Antibody replacements against a LuxR family regulator

The target is a LuxR family transcriptional regulator from Bacteroidota, possibly a single domain of it: MLQNLSKRQREILQLISDGYTSKEIAALLNISNHTVLTHRKNLIEKFKVKNTAQLIKKAWSGILS

The starting binder is an antibody Fv: VH: QVELVQSGAEVKKPGESLKISCKGSGYRSAYLNAGWVRQAPGKGLEWMGEILLIASAAEYSPSFQGQVTISADKSISTAYLQWSSLKASDTAMYYCARHRFLQLAFHYWGQGTLVTVSS VL: DIALTQPASVSGSPGQSITISCTGTSSDIGGYNYVSWYQQHPGKAPKLMIYEVSERPSGVSNRFSGSKSGNTASLTISGLQAEDEADYYCSSAGSGGSPAVFGGGTKLTVL

Folding the sequences together gives this model.
Amino acid sequence: MLQNLSKRQREILQLISDGYTSKEIAALLNISNHTVLTHRKNLIEKFKVKNTAQLIKKAWSGILS
Amino acid sequence: QVELVQSGAEVKKPGESLKISCKGSGYRSAYLNAGWVRQAPGKGLEWMGEILLIASAAEYSPSFQGQVTISADKSISTAYLQWSSLKASDTAMYYCARHRFLQLAFHYWGQGTLVTVSS
Amino acid sequence: DIALTQPASVSGSPGQSITISCTGTSSDIGGYNYVSWYQQHPGKAPKLMIYEVSERPSGVSNRFSGSKSGNTASLTISGLQAEDEADYYCSSAGSGGSPAVFGGGTKLTVL
Repeated sequence: MLQNLSKRQREILQLISDGYTSKEIAALLNISNHTVLTHRKNLIEKFKVKNTAQLIKKAWSGILS
Repeated sequence: QVELVQSGAEVKKPGESLKISCKGSGYRSAYLNAGWVRQAPGKGLEWMGEILLIASAAEYSPSFQGQVTISADKSISTAYLQWSSLKASDTAMYYCARHRFLQLAFHYWGQGTLVTVSS
Repeated sequence: DIALTQPASVSGSPGQSITISCTGTSSDIGGYNYVSWYQQHPGKAPKLMIYEVSERPSGVSNRFSGSKSGNTASLTISGLQAEDEADYYCSSAGSGGSPAVFGGGTKLTVL
């Protein structure tokens, strides 16, 4: 699962887990807020979860197992 | 600035219980993790296990499964390591450490808690 | 069960380059890119020097570099300095329920 993420998807997932908002992530990566929101949506869909908290929990379980 | 502050050194006797703590500060995330690493005197580092603070269950090294309990109180950003009955062989330095989620590398380390168990 | 093999000690002179090896299996170092290296001076907590095989955290000198080939990871320290004298631990995540495994450690002596 995690090995199938693009470099940008991994960067965004890492910054989400660090506690940054979508606007802050956009500024840090020098991309639009819309692009960040699209990546978040795509991550949520890829992990088949409903929200950011579930995304982090599922990704965490995938790292450890 | 991220800091991990551990509870103070402990001197205990075999058979006693103990719970040590690791409090984090200086970071923004509700998705904090904490790992526990043991270092017996003059020996190397051993990963004991870790927990995502919002999770209800920890993950353990096979060598430590059933030997300790790892828990957390996310409301105060604190992780715990607990023994129900200490042995002399539990004498060691215990570090808490936090990895950056996807890097699986411990970027942040507490100062260590020395636990001494002797008669 | 889970063992990353490091030499017990290595030595070098100031200004030289040295390499510390860390050998595992296809289930850890060979199969995943989660190799880390830690430096530990006496009485201090470990410090992360390298993560994800070859990445340096902010504030770590570019004299420290990491690589891997097959099941063996390597830490190279160029321009060796007296303060590099320390214990060095490799670590890897892998399958099998042990997401973080440490090697036995290597004592680096600067002569």

Numbering runs sequentially along each chain, not by an antibody scheme. The site is mostly helical. Target L13, Q14, S17 and D18 form one stretch, with Y20 and E24 nearby. Target I56, K57, A59 and W60 form another, leading into a loop bearing I63 and L64. All structures here are computed rather than measured, as is every verdict on whether a replacement helps, harms or leaves binding alone. Each step starts from the best design so far, called the parent.

1. What happens with light-chain G94S, at a CDR-L3 glycine that has no steady contact with the target? The design is predicted to bind better and becomes the parent. The serine only grazes target L64, but light-chain Y32 now packs against that leucine and hydrogen-bonds to its backbone, while heavy-chain contacts around target W60 and L64 rearrange. Serine is less flexible than glycine, so it may help indirectly by steadying the loop.

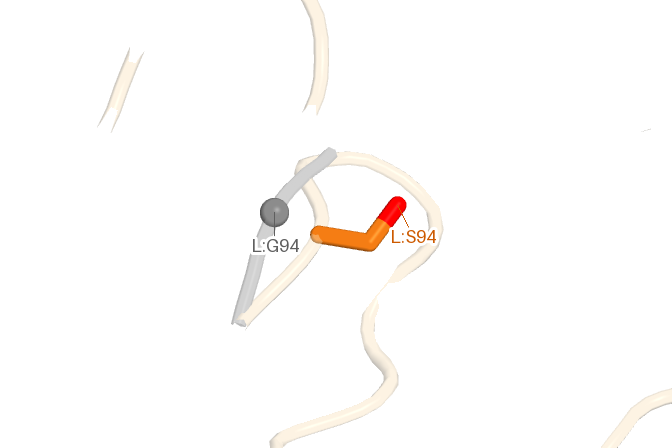
Light-chain G94S, with the old residue gray and the new one orange; target residues, otherwise blue, are too distant to appear. The close-ups each come from a single predicted structure, whose polar contacts are dashed; a bond that most other predictions lack is treated as absent in the text.

2. Light-chain P99, in the same loop, now only brushes target L64, so what does P99R do? By the model, binding becomes more likely, and the arginine is kept. It lies against target W60 and I63 and hydrogen-bonds to the W60 backbone. Reach is the probable reason: a long side chain can cover nonpolar surface while its tip donates a hydrogen bond, which proline cannot do.

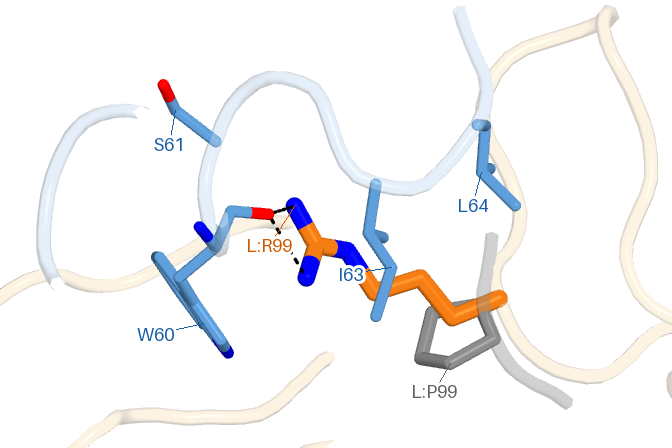
Light-chain P99R beside target W60, S61, I63 and L64.

3. How does heavy-chain N33I fare, where a CDR-H1 asparagine rests against target W60? This version is predicted to bind better and is carried forward. Isoleucine meets the same tryptophan, and its hydrocarbon surface plausibly suits the ring better than a polar amide does. Nearby, heavy-chain Y31 picks up target S17, and heavy-chain S29 recovers its starting contacts with target S17 and D18.

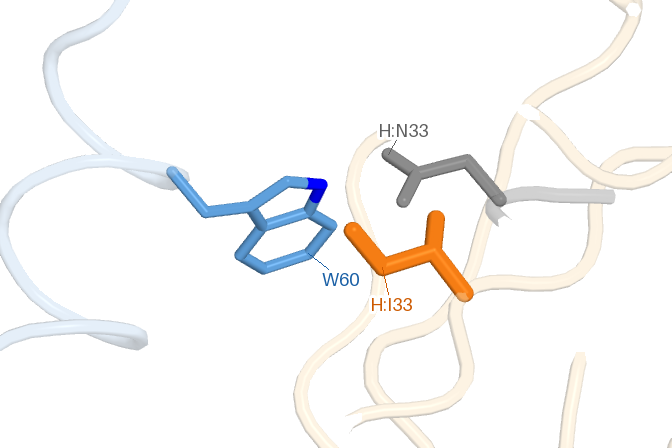
Heavy-chain N33I beside target W60.

4. Heavy-chain L52, in CDR-H2, packs against target K57 and W60; what follows from L52V? The design is far less likely to bind, by the model, so leucine stays. Valine still touches target W60 but misses K57, and heavy-chain S29 loses its hold on target S17 and D18. Both side chains are nonpolar, which suggests that this position needs the length and shape of leucine.

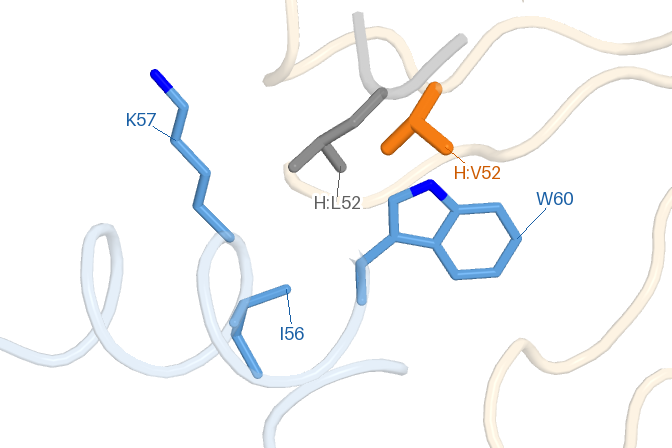
Heavy-chain L52V with target I56, K57 and W60.

5. What about heavy-chain E50V, at a CDR-H2 glutamate that both packs against target W60 and hydrogen-bonds to it? It is predicted to bind far worse, and the parent stands. Valine hardly reaches the tryptophan, heavy-chain A57 and E59 also lose touch with it, and heavy-chain A55 leaves target K57. The glutamate probably accepts a hydrogen bond from the tryptophan's ring NH, something a valine side chain cannot do.

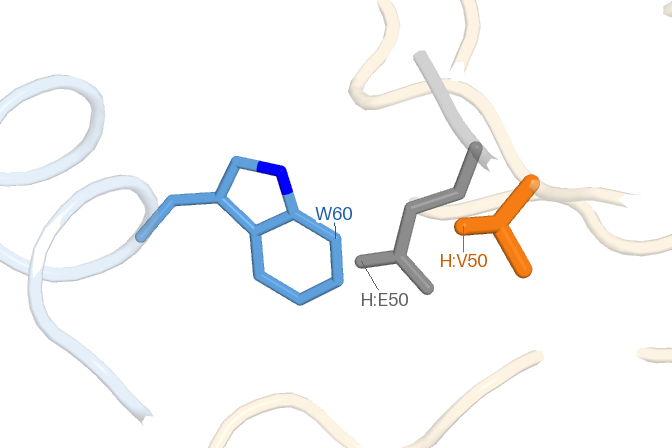
Heavy-chain E50V with target W60.

6. In CDR-H3, heavy-chain F101 sits among target L13, S17, A59 and W60, so what comes of F101L? The leucine version is predicted to bind better and takes over as parent. It keeps those partners and adds target I56, which heavy-chain L52 now touches too, while heavy-chain R28 gains target D18. A branched side chain may fit between the helices more comfortably than a broad, rigid ring.

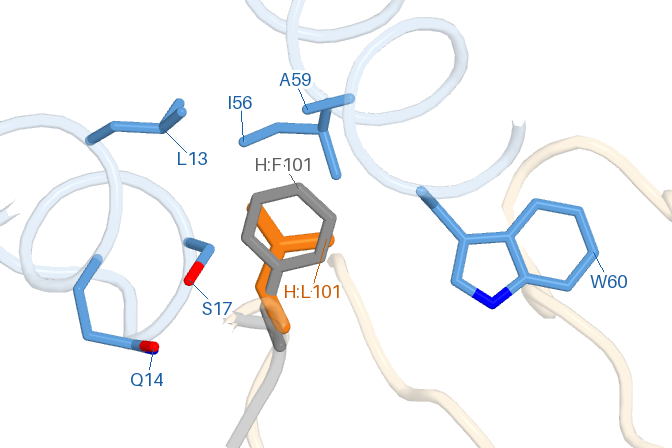
Heavy-chain F101L among target L13, Q14, S17, I56, A59 and W60.

7. What does a negative charge do in heavy-chain Q103E, where the CDR-H3 glutamine just skims target Q14? Predicted binding is about the same, and the parent is retained. Glutamate makes the same glancing contact, so the charge seems to find little to attract or repel.

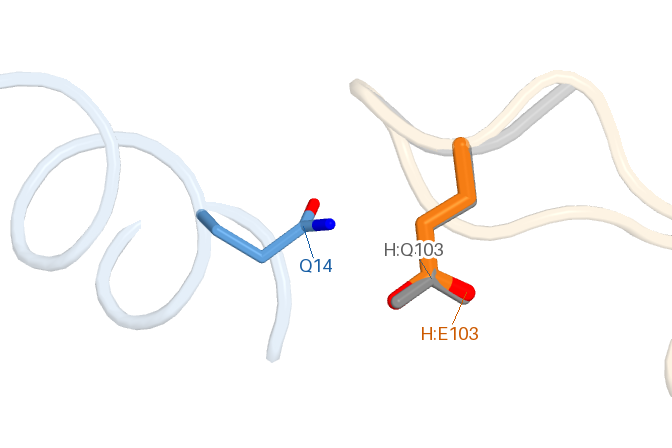
Heavy-chain Q103E near target Q14.

8. Heavy-chain A58, in CDR-H2, scarcely meets target W60; how does A58T compare? By the model, it is about as likely to bind, and alanine remains. Threonine comes into no fuller contact with the tryptophan, and heavy-chain R28 slips off target D18. The added hydroxyl and methyl groups apparently lie outside the working interface.

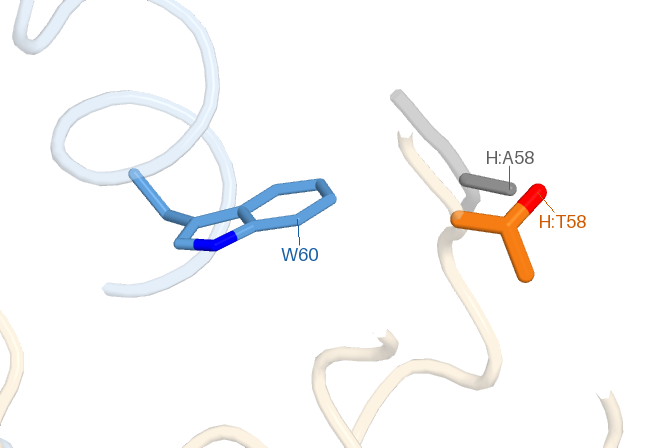
Heavy-chain A58T near target W60.

9. What if heavy-chain E50Y puts an aromatic ring in place of the glutamate that packs against and hydrogen-bonds to target W60? The result is predicted to bind far worse and is set aside. Tyrosine makes only faint contact with the tryptophan, and the hydrogen bond is gone. Heavy-chain A55 and A57 lose their contacts as heavy-chain I54 meets target A53 and K57. The ring may be too bulky to place its hydroxyl usefully, shifting the loop instead.

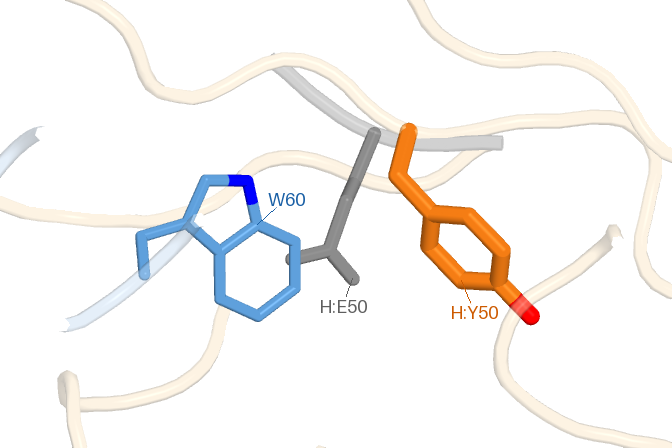
Heavy-chain E50Y with target W60.

10. What is the effect of light-chain D28N, at a CDR-L1 aspartate with no lasting target contact? Modelled binding holds roughly level, so the parent is unchanged. Asparagine finds no steady partner either, and the charge removed is probably too far from the target to matter.

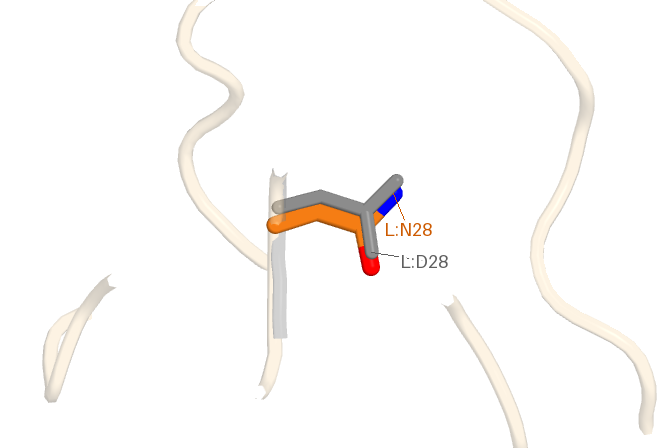
Light-chain D28N, with no target residue close enough to draw.

11. Back at the glutamine that skims target Q14, how does the nonpolar replacement heavy-chain Q103L behave? It is predicted to bind about as well as the parent and is not adopted. Leucine also just grazes target Q14, and heavy-chain R28 loses target D18. With charged and nonpolar side chains faring alike, this position appears to contribute little.

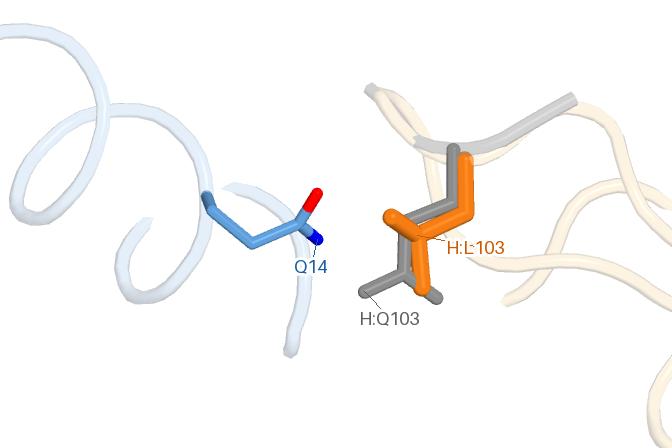
Heavy-chain Q103L near target Q14.

12. Light-chain S98, in CDR-L3, lightly touches target L64; what does the longer side chain of S98M bring? The computed likelihood of binding hardly moves, and serine stays. Methionine touches that leucine just as lightly, while heavy-chain L102 loses target L2. Extra length presumably helps only when it is directed toward the target.

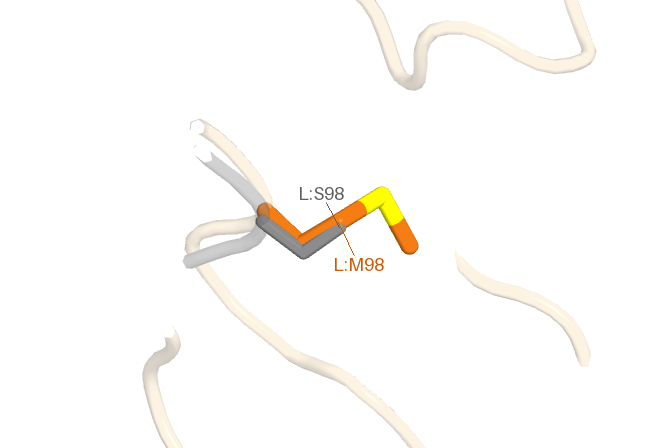
Light-chain S98M, with no target residue within drawing range.

13. How does heavy-chain S29Y turn out, given that this CDR-H1 serine hydrogen-bonds to the backbone of target S17 and packs against target D18? The design is less likely to bind, by the model, and is dropped. Tyrosine has no steady target contact at all. Both residues carry a hydroxyl, but probably only the short serine holds it where the target backbone can use it.

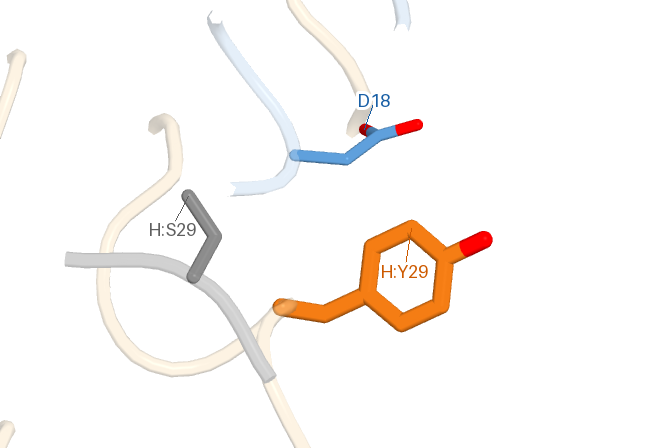
Heavy-chain S29Y near target D18, with the old binder laid onto the new pose.

14. In CDR-L1, light-chain Y34 leans on target I63, so what does Y34R change? Binding is predicted to be much the same, and tyrosine is retained. Arginine keeps the packing and adds a hydrogen bond to the backbone of target I63, while heavy-chain R28 loses target D18. The new bond may merely repay the cost of ordering a flexible, charged side chain and stripping water from it.

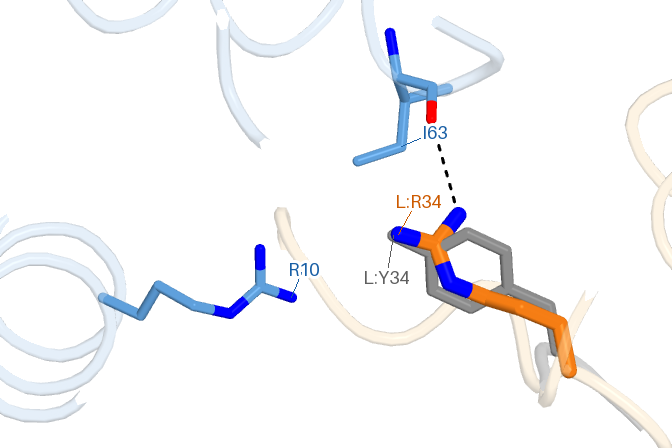
Light-chain Y34R with target R10 and I63.

15. And light-chain S94R, at the serine from step 1 that grazes target L64? By the model, binding is about equally likely, so the serine carries on. Arginine likewise only brushes that leucine; light-chain A93 gains contact with it, and heavy-chain R28 leaves target D18. The similar result fits the idea that moving away from glycine matters more here than any particular side-chain contact.

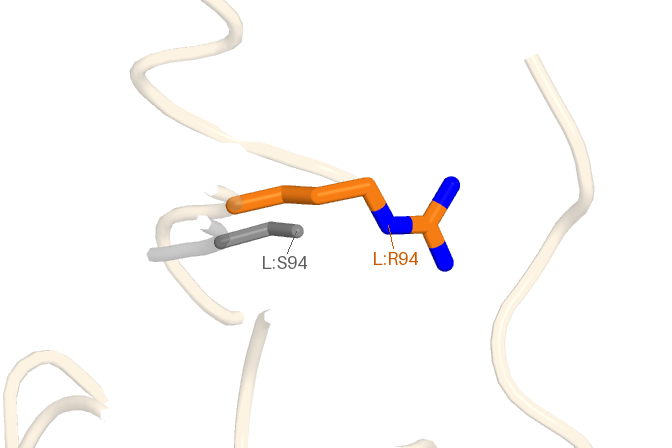
Light-chain S94R, with no target residue near enough to show.

16. What happens when heavy-chain E50D keeps the charge but shortens the side chain that packs against and hydrogen-bonds to target W60? Aspartate is predicted to bind worse, and glutamate stays. The packing survives but the hydrogen bond does not, and target W60 trades contact with heavy-chain A57 and E59 for heavy-chain H99 and L104. Valine, tyrosine and aspartate all lose this bond, suggesting that the position needs an acceptor at glutamate's reach. Retained packing or charge may explain why aspartate costs less than the other two.

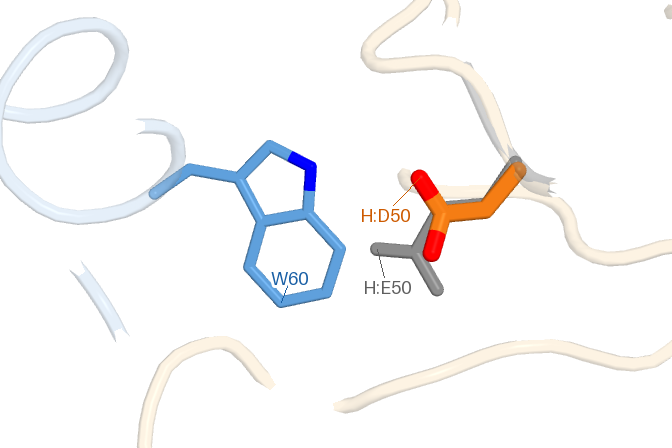
Heavy-chain E50D with target W60.

The best design overall is the one from step 6, carrying light-chain G94S and P99R with heavy-chain N33I and F101L. It is predicted to bind far better than the start, and its interface is modelled with confidence.

Its sequence is: VH: QVELVQSGAEVKKPGESLKISCKGSGYRSAYLIAGWVRQAPGKGLEWMGEILLIASAAEYSPSFQGQVTISADKSISTAYLQWSSLKASDTAMYYCARHRLLQLAFHYWGQGTLVTVSS VL: DIALTQPASVSGSPGQSITISCTGTSSDIGGYNYVSWYQQHPGKAPKLMIYEVSERPSGVSNRFSGSKSGNTASLTISGLQAEDEADYYCSSASSGGSRAVFGGGTKLTVL

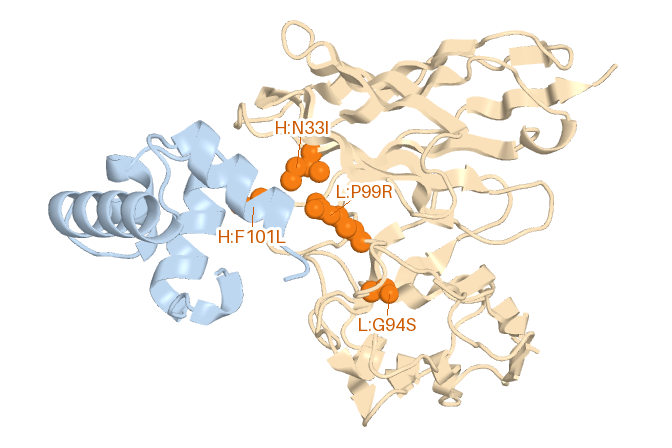
The whole final complex, with the target pale blue, the binder pale orange and the side chains that differ from the start as orange spheres.

What, then, does this target want from a binder? The predictions favor surrounding target W60 with nonpolar side chains at heavy-chain I33, L52 and L101, together with a hydrogen bond from heavy-chain E50. Fit appears to count for more than bulk, since leucine is preferred both to valine at heavy-chain position 52 and to phenylalanine at 101. They also favor a long hydrogen-bond donor, light-chain R99, reaching the backbone of target W60 and S61, and serine or arginine over glycine at light-chain position 94, with light-chain Y32 holding target L64.

Across the site, the model favors a small hydroxyl side chain, heavy-chain S29, against the backbone of target S17. Heavy-chain R28 and R100 form salt bridges with target E24 and D18 respectively, and heavy-chain L102 covers target L2, R10, L13 and Q14, though no step tests these positions. The replacements tried at the fringe, at heavy-chain 58 and 103 and light-chain 28 and 98, offer no predicted gain. What the predictions advise against is shortening heavy-chain L52, putting a bulky ring at heavy-chain S29, or giving up the glutamate at heavy-chain position 50, even for another acid.